# Reshaping a minibinder against a Campylobacter C_GCAxxG_C_C family protein

A phenylalanine sits at the heart of the site studied here, on a C_GCAxxG_C_C family protein from Campylobacter. Around it lie loops and a helix bearing leucine, isoleucine and lysine side chains. The starting binder, 67 residues long, laid two helices across this surface.

Target sequence: MTEEEARTAFGCGQNCTQIVLNQICGDCLSTEMIKNISTCFEGGMYCGKTCGAVVGAYMAIGLKCKNAKDLKAKFDKKFINEFKSLECKDILGYDLSKKDELKEIINQNLFSKICPKAVKFAVDFLDNQN

Starting binder: QSARAIFNQQFRQVVAYAERLEDEDSEEELEELFDLIADQVAKLDPEVAEEFRARMREFLRRRRQAQ

The two are predicted to dock like this:
């Protein structure tokens, strides 16, 4: 998956968690199930906490991997090395749950500039585990 | 395409923010946030921006009726 493909999926109304699950778990979960289980993780659970791409990766790891806890630890290290945190507000640099910070995210177009990179990174990591 | 990606993602985040607000002062804050999104989208594709301004007005109308 390319960064631009991830950006297109956001434009079709998918959230970060949904995109990761569709890419990695689409062969074992229905599209409807993926949408339903991913919904509450958008926007770092709507409060700037754990990035939805990270949550999607955890779900995929749990569904597809025997050594899920070890792989989760490896994912965390690599993701933090790249994005400096697992949390949406740290990755964006602003807390989307606060009006003035949300305005800044919007003004700088950070959702579109940053979130596709996090989704692509998570998908690439999981694709490379085979 | 790029305009739609920006709008849809940002619109969902503003809606999520709105669902945590509890008073009528929130409508002015929401209008401000939606206007920021619409202005960004308009720079890329004015027709897409106008389509989404209609969606934003409908969201606010439905929210007022729920109060």
């Amino acid at each position: 998956m390319t960064e631009e493909e991830a950006r297109t999926a956001f434009g079709c109304g998918q959230n970060c968690t949904q995109i990761v699950l569709n890419q990695i778990c689409g062969d074992c979960l229905s599209t409807e199930m993926i949408k339903n289980i991913s919904t509450c993780f958008e926007g770092g659970m709507y409060c700037g906490k754990t990035c939805g791409a990270v949550v999607g990766a955890y779900m995929a790891i749990g569904l597809k991997c025997k050594n899920a806890k070890d792989l989760k630890a490896k994912f965390d290290k690599k993701f933090i090395n790249e994005f400096k945190s697992l949390e949406c507000k740290d990755i964006l640099g602003y807390d989307l749950s606060k009006k003035d910070e949300l305005k800044e995210i919007i003004n700088q177009n950070l959702f579109s500039k940053i979130c596709p990179k996090a989704v692509k990174f998570a998908v690439d990591f999981l694709d490379n585990q085979n | 395409q790029s305009a739609r990606a920006i709008f849809n993602q940002q619109f969902r985040q503003v809606v999520a923010y709105a669902e945590r607000l509890e008073d009528e002062d929130s409508e002015e804050e929401l209008e401000e946030l939606f206007d920021l999104i619409a202005d960004q989208v308009a720079k890329l594709d004015p027709e897409v921006a106008e389509e989404f301004r209609a969606r934003m007005r409908e969201f606010l109308r439905r929210r007022r009726q729920a109060q």

Nothing was measured in a laboratory: every structure and every outcome was computed. Each design altered the current lead, the best binder up to that point, and was compared with it.

## Design 1: positions 9 and 17

In the binder's first helix, Q became M at position 9 and Y became T at position 17. Q9 had rested on the target's F10 and F111, and Y17 on its S97, K99 and L102.

The predicted effect on binding was negligible, so neither change was kept. M9 reached further, adding the target's S112 and C115, while T17 retained only L102. A gain at one position may have offset a loss at the other.

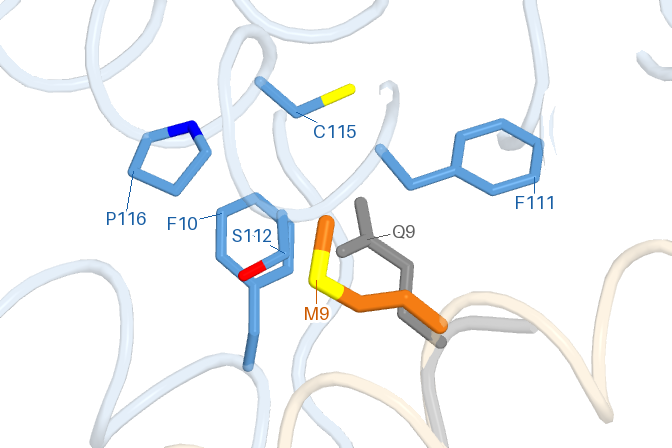
Q to M at position 9 near the target's F10, F111, S112 and C115, with the old side chain gray, the new one orange and target residues blue. Only one of the repeated predictions is pictured each time, with dashes for its possible hydrogen bonds; some don't hold up in repeat predictions, and the text doesn't count them.

## Design 2: positions 9 and 10

Q to M at position 9 returned, now with Q to D at position 10. Both glutamines had touched the target's F111, with Q9 also meeting F10 and Q10 meeting I106.

The modeled complex suggested tighter binding, and this became the current lead. M9 again spread across the target's F10, F111, S112 and C115, a largely nonpolar patch that plausibly suits methionine. The shorter D10 touched only I106. The contacts did not reveal what aspartate offered, and neither change could take sole credit.

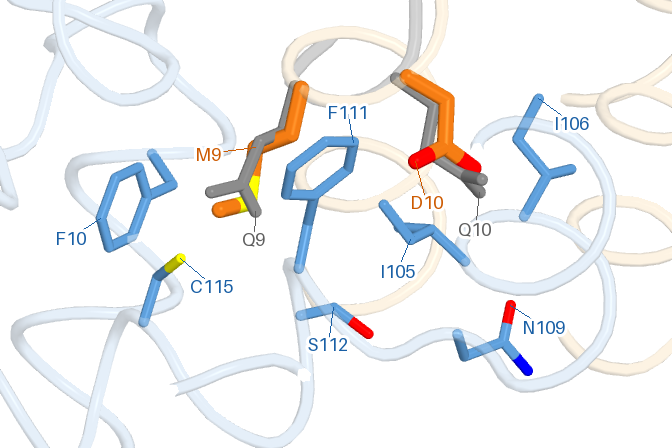
Q to M at position 9 and Q to D at position 10, near the target's F10, I106 and F111.

## Design 3: position 32

In the second helix, E became K at position 32. The glutamate had formed salt bridges with the target's K99 and K103.

According to the model, this likely had no effect on binding, and the lead stood. K32 made no lasting contact with the target. Because even a charge reversal was tolerated, those salt bridges probably contributed little, as is common for charge pairs exposed to water.

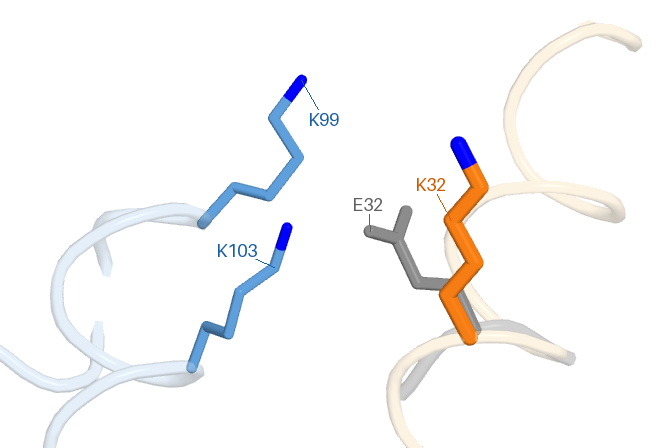
E to K at position 32, beside the target's K99 and K103.

## Design 4: positions 8 and 36

This design changed N to E at position 8 and L to A at position 36. N8 had hydrogen-bonded to the backbone of the target's F10 and G11, while L36 lay against its K103 and N107.

Checked in silico, the pair looked like an upgrade and was carried forward. E8 rested on G11 without those hydrogen bonds, and A36 only grazed the target. Elsewhere, the binder's Y17 gained contact with S97 and its L33 with K99. Less bulk at position 36 may have let the helices settle better, though the two changes were not separated.

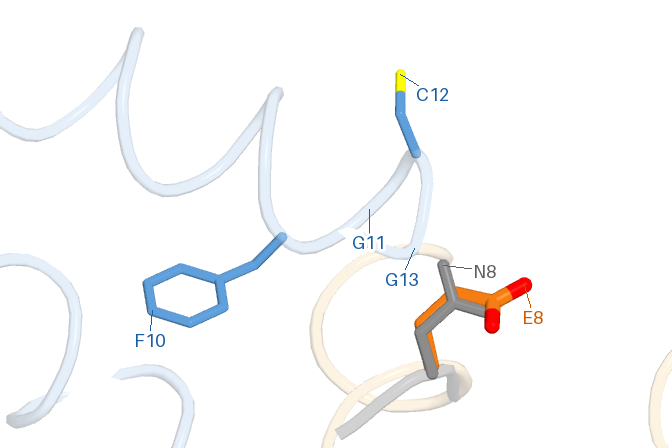
N to E at position 8, near the target's F10, G11 and G13.

## Design 5: positions 17 and 33

Y to T at position 17 was paired with L to M at position 33. Y17 had touched the target's S97, K99 and L102, and L33 its K99, L102 and K103.

The binder was predicted to hold on more loosely than the current lead, which stayed. T17 scarcely reached the target, and M33 lost K99. Both changes thinned the cover over one patch, a likely reason for the decline.

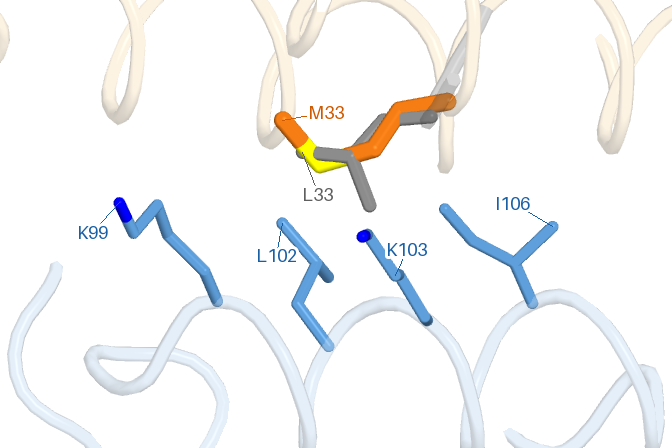
L to M at position 33, facing the target's K99, L102 and K103.

## Design 6: positions 10 and 37

D reverted to Q at position 10, and I became V at position 37. Both old residues had leaned on the target's I106.

With these changes built in, the target was expected to find the binder a looser partner, so they were dropped. Q10 and V37 still touched I106, but the binder's Q40 lost its hold on the target's N109. A small shift around I106 may have been responsible, arising from either change.

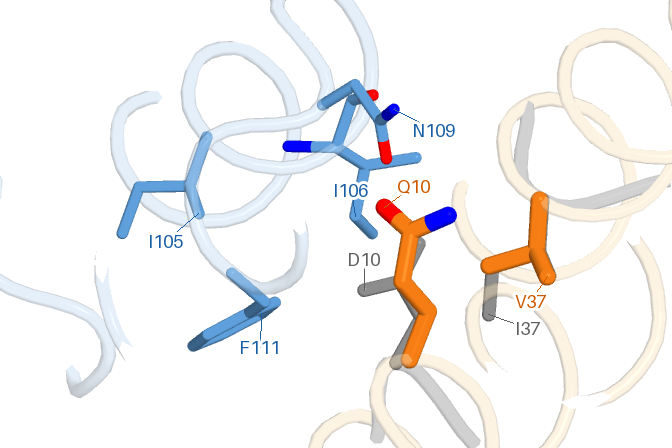
D to Q at position 10 and I to V at position 37, near the target's I106 and N109.

## Design 7: positions 29 and 32

The second helix received E to D at position 29 and E to I at position 32. E29 had touched the target's K99, and E32 had formed a salt bridge with it.

The computed effect on binding was neutral, leaving the lead in place. D29 took over the salt bridge, while I32 lay against the target's K103. As in design 3, position 32 appeared not to need a negative charge.

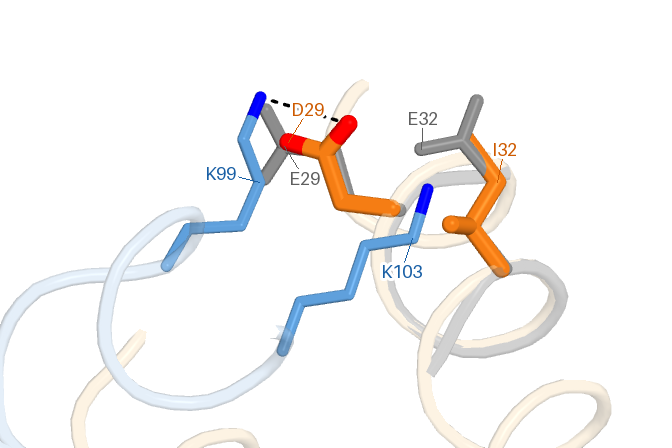
E to D at position 29 and E to I at position 32, by the target's K99 and K103.

## Design 8: positions 10 and 13

Here D became W at position 10 and Q became V at position 13. D10 had touched the target's I106, and Q13 its F111.

The modeled complex pointed to looser binding, and the pair was discarded. W10 spread over the target's I105, I106 and F111, while V13 met Y46 instead of F111. The binder's A5, E8 and M9 each lost a contact, suggesting that the large ring may have displaced the first helix.

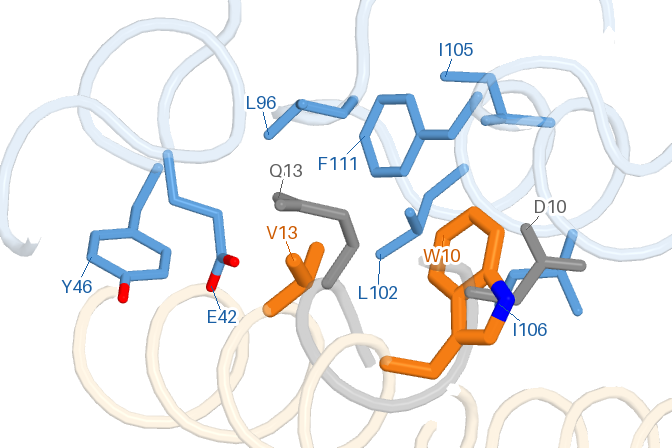
D to W at position 10 and Q to V at position 13, near the target's Y46, I106 and F111.

## Design 9: positions 13 and 40

Q became N at position 13 and T at position 40. Q13 had rested on the target's F111. Q40 had touched its I106 and hydrogen-bonded to N109 and the backbone of N107.

By the model's account, binding was likely unchanged, and the lead remained. N13 preserved the F111 contact, whereas T40 only brushed its neighbors. The hydrogen bonds of Q40 therefore seemed dispensable, perhaps because water could replace them.

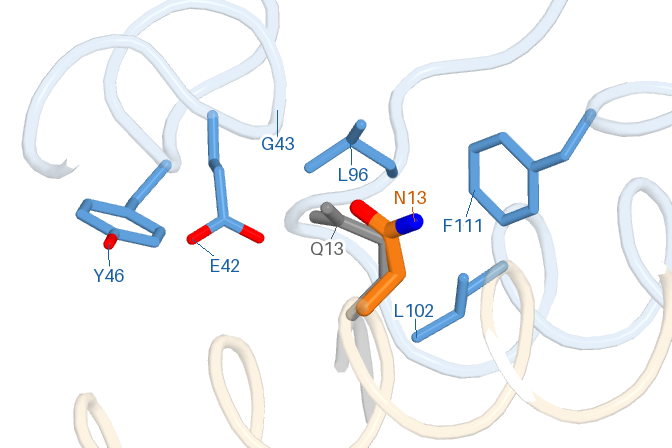
Q to N at position 13, near the target's E42, Y46 and F111.

## Design 10: positions 12 and 33

This design combined R to L at position 12 with L to S at position 33. R12 had formed a salt bridge with the target's E42 and a hydrogen bond to its G13 backbone. L33 had covered K99, L102 and K103.

In silico, this looked like a large downgrade, and it was set aside. L12 touched E42 but could supply neither polar interaction, and S33 only skimmed K103. Each helix apparently lost an anchor, though their shares of the decline were unknown.

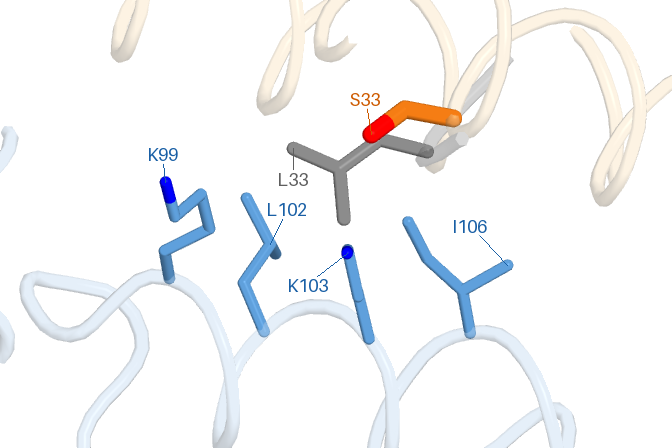
L to S at position 33, opposite the target's K99, L102 and K103.

## Design 11: position 5

Early in the first helix, A became V at position 5. The alanine had touched the target's R7.

The binder was predicted to hold on more tightly, making this the current lead. V5 still met R7, and its branched side chain may have fitted the arginine's hydrocarbon stem more fully. The binder's Q13 also gained a hydrogen bond to the target's E42, while M9 lost C115. Being the only change, valine could be credited with the gain.

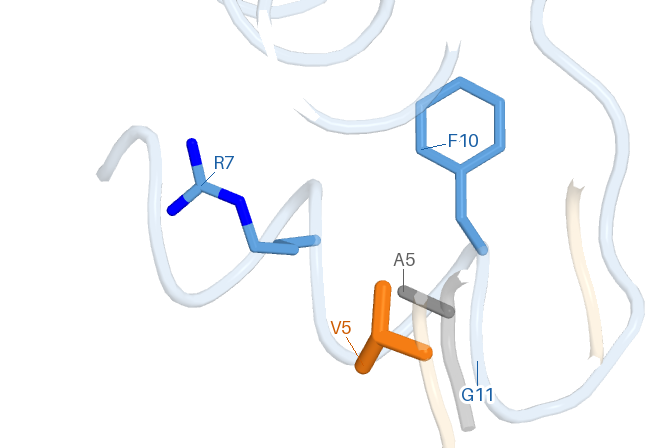
A to V at position 5, beside the target's R7, F10 and G11.

## Design 12: positions 10 and 17

D became S at position 10, and Y became R at position 17. D10 had contacted the target's I106, and Y17 its S97, K99 and L102.

The target was expected to find this version a looser partner, and the lead was retained. S10 hardly reached I106. R17 hydrogen-bonded to the S97 backbone and touched K99 but lost L102. Trading an aromatic ring for a positive charge beside a lysine may have been costly, as may the shorter serine.

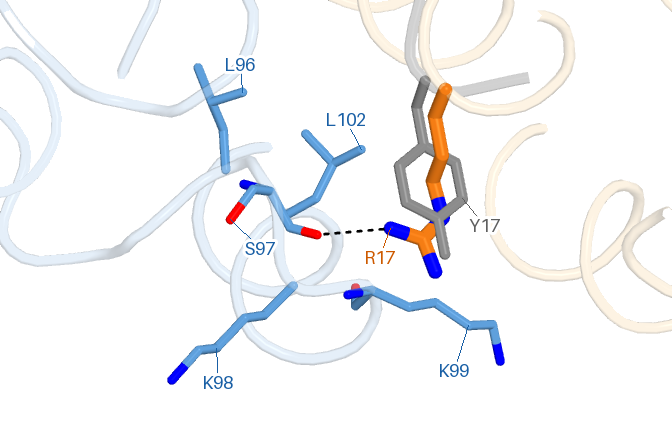
Y to R at position 17, near the target's S97, K99 and L102.

## Design 13: positions 32 and 36

E became Q at position 32, and A reverted to L at position 36. E32 had formed salt bridges with the target's K99 and K103, while A36 had lightly touched K103, I106 and N107.

The predicted effect was strongly unfavorable, so neither was adopted. Q32 lost the salt bridges, and L36 pressed against the residues that alanine had grazed. The binder's L33 lost K99 and L102. Since position 32 had tolerated other substitutions, the likelier cause was L36 propping the helix away from the target.

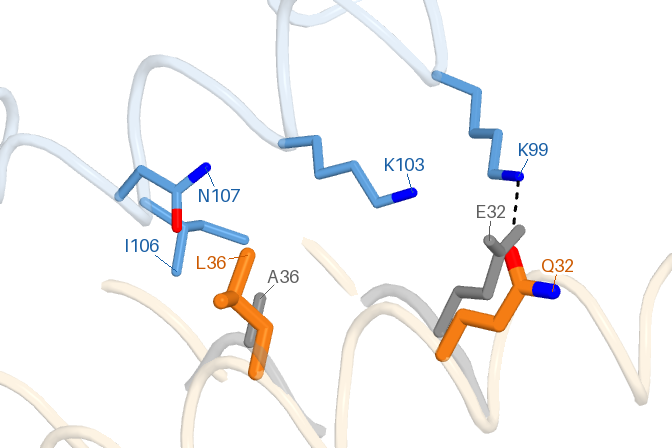
E to Q at position 32 and A to L at position 36, near the target's K103, I106 and N107.

## Design 14: positions 6 and 33

I to M at position 6 accompanied L to E at position 33. I6 had only brushed the target's N109 and S112, whereas L33 had sat against K99, L102 and K103.

The modeled complex suggested much looser binding, and the lead stood. M6 remained peripheral, and E33 kept only K103. Despite the nearby lysines, glutamate formed no salt bridge, suggesting that this spot called for nonpolar contact with L102 and the lysine stems.

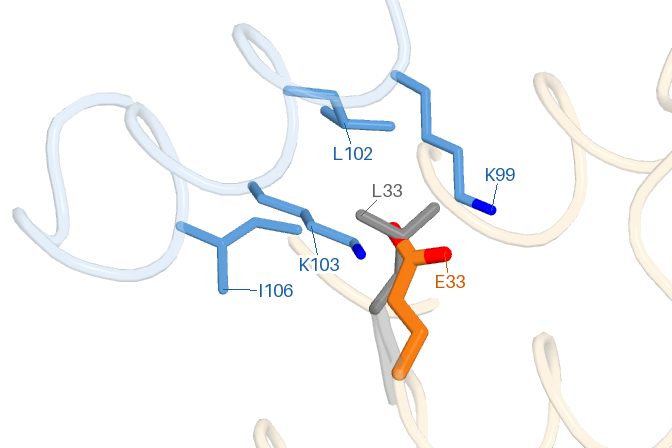
L to E at position 33, among the target's K99, L102 and K103.

## Design 15: positions 5 and 37

V reverted to A at position 5, and I became M at position 37. V5 had touched the target's R7, and I37 its I106.

The model indicated that binding was likely diminished, so both changes were dropped. M37 kept I106, but A5 scarcely met R7, and the hydrogen bond from the binder's Q13 to E42 disappeared. This mirrored design 11, so losing valine may have been explanation enough.

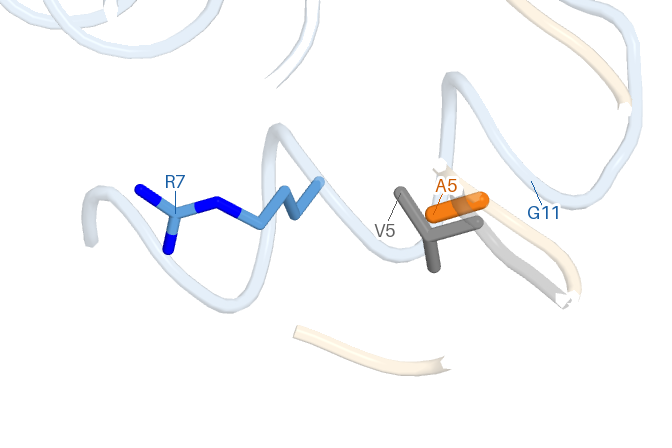
V to A at position 5, next to the target's R7 and G11.

## Design 16: positions 14 and 33

V became Y at position 14, and L became W at position 33. V14 had grazed the target's L102 and I106, while L33 had covered K99, L102 and K103.

Checked in silico, the pair looked like a steep downgrade and was not kept. Y14 found no stable target contact, and W33 touched the same residues as leucine. The contacts did not explain the drop, although two large rings may have crowded the binder's helices.

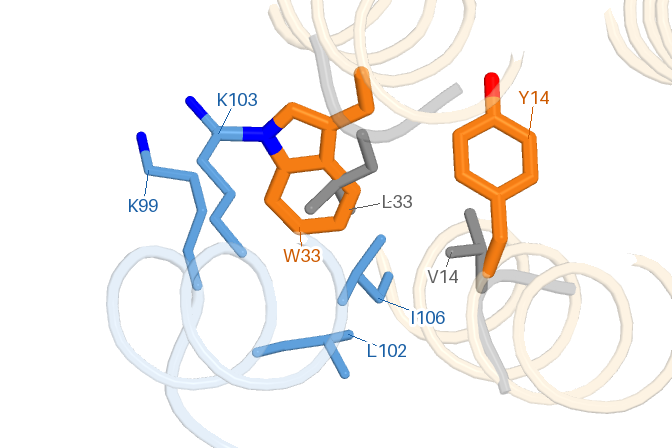
V to Y at position 14 and L to W at position 33, near the target's K99, L102 and I106.

## Design 17: positions 9 and 10

M became R at position 9, and D became E at position 10. M9 had rested on the target's F10, F111 and S112, and D10 on its I106.

The binder was predicted to hold on far more loosely, leaving the lead unchanged. R9 lay against F10, F111 and C115, E10 reached I106 and F111, and the binder's V5 lost R7. Both new side chains carried charge toward nonpolar surface, where shedding water was probably expensive.

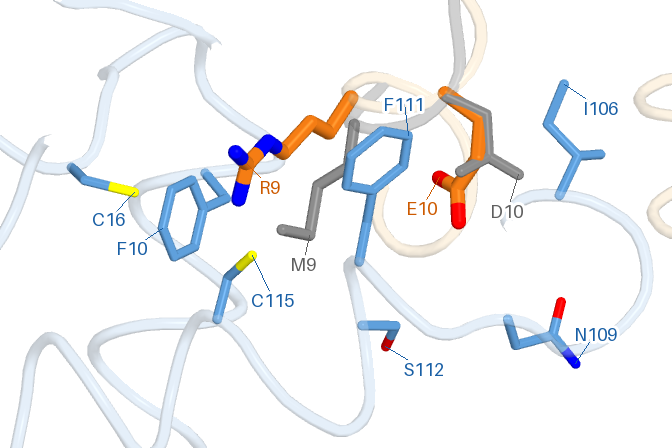
M to R at position 9 and D to E at position 10, near the target's F10, I106 and F111.

## What the predictions favored

The best binder was design 11, predicted to bind far better than the start and modeled with a confident interface. It carried A to V at position 5, N to E at position 8, Q to M at position 9, Q to D at position 10 and L to A at position 36.

Final binder: QSARVIFEMDFRQVVAYAERLEDEDSEEELEELFDAIADQVAKLDPEVAEEFRARMREFLRRRRQAQ

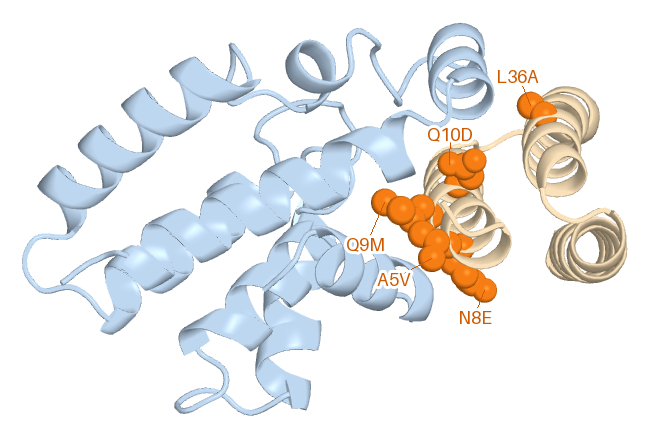
The whole final complex, with the target pale blue, the binder pale orange and side chains that differ from the start as orange spheres.

On the binder's first helix, the predictions favored valine at position 5 against the target's R7, and flexible, nonpolar methionine at position 9 over its F10 and F111. They also favored keeping D10 beside the target's I106, R12 paired with its E42, and aromatic Y17 over its K99 and L102. E8 came with a gain but was never tested alone.

On the second helix, they favored leucine at position 33 against the target's L102 and neighboring lysines, and a small residue at position 36. Isoleucine remained the best-supported choice at position 37, against I106. Positions 29, 32 and 40 appeared more forgiving.

Most of this evidence came from paired changes, so single preferences remain inferences. Overall, the predictions favored well-fitted nonpolar contacts and argued against large rings at positions 10, 14 and 33, extra bulk at position 36, and charge at positions 9 and 33.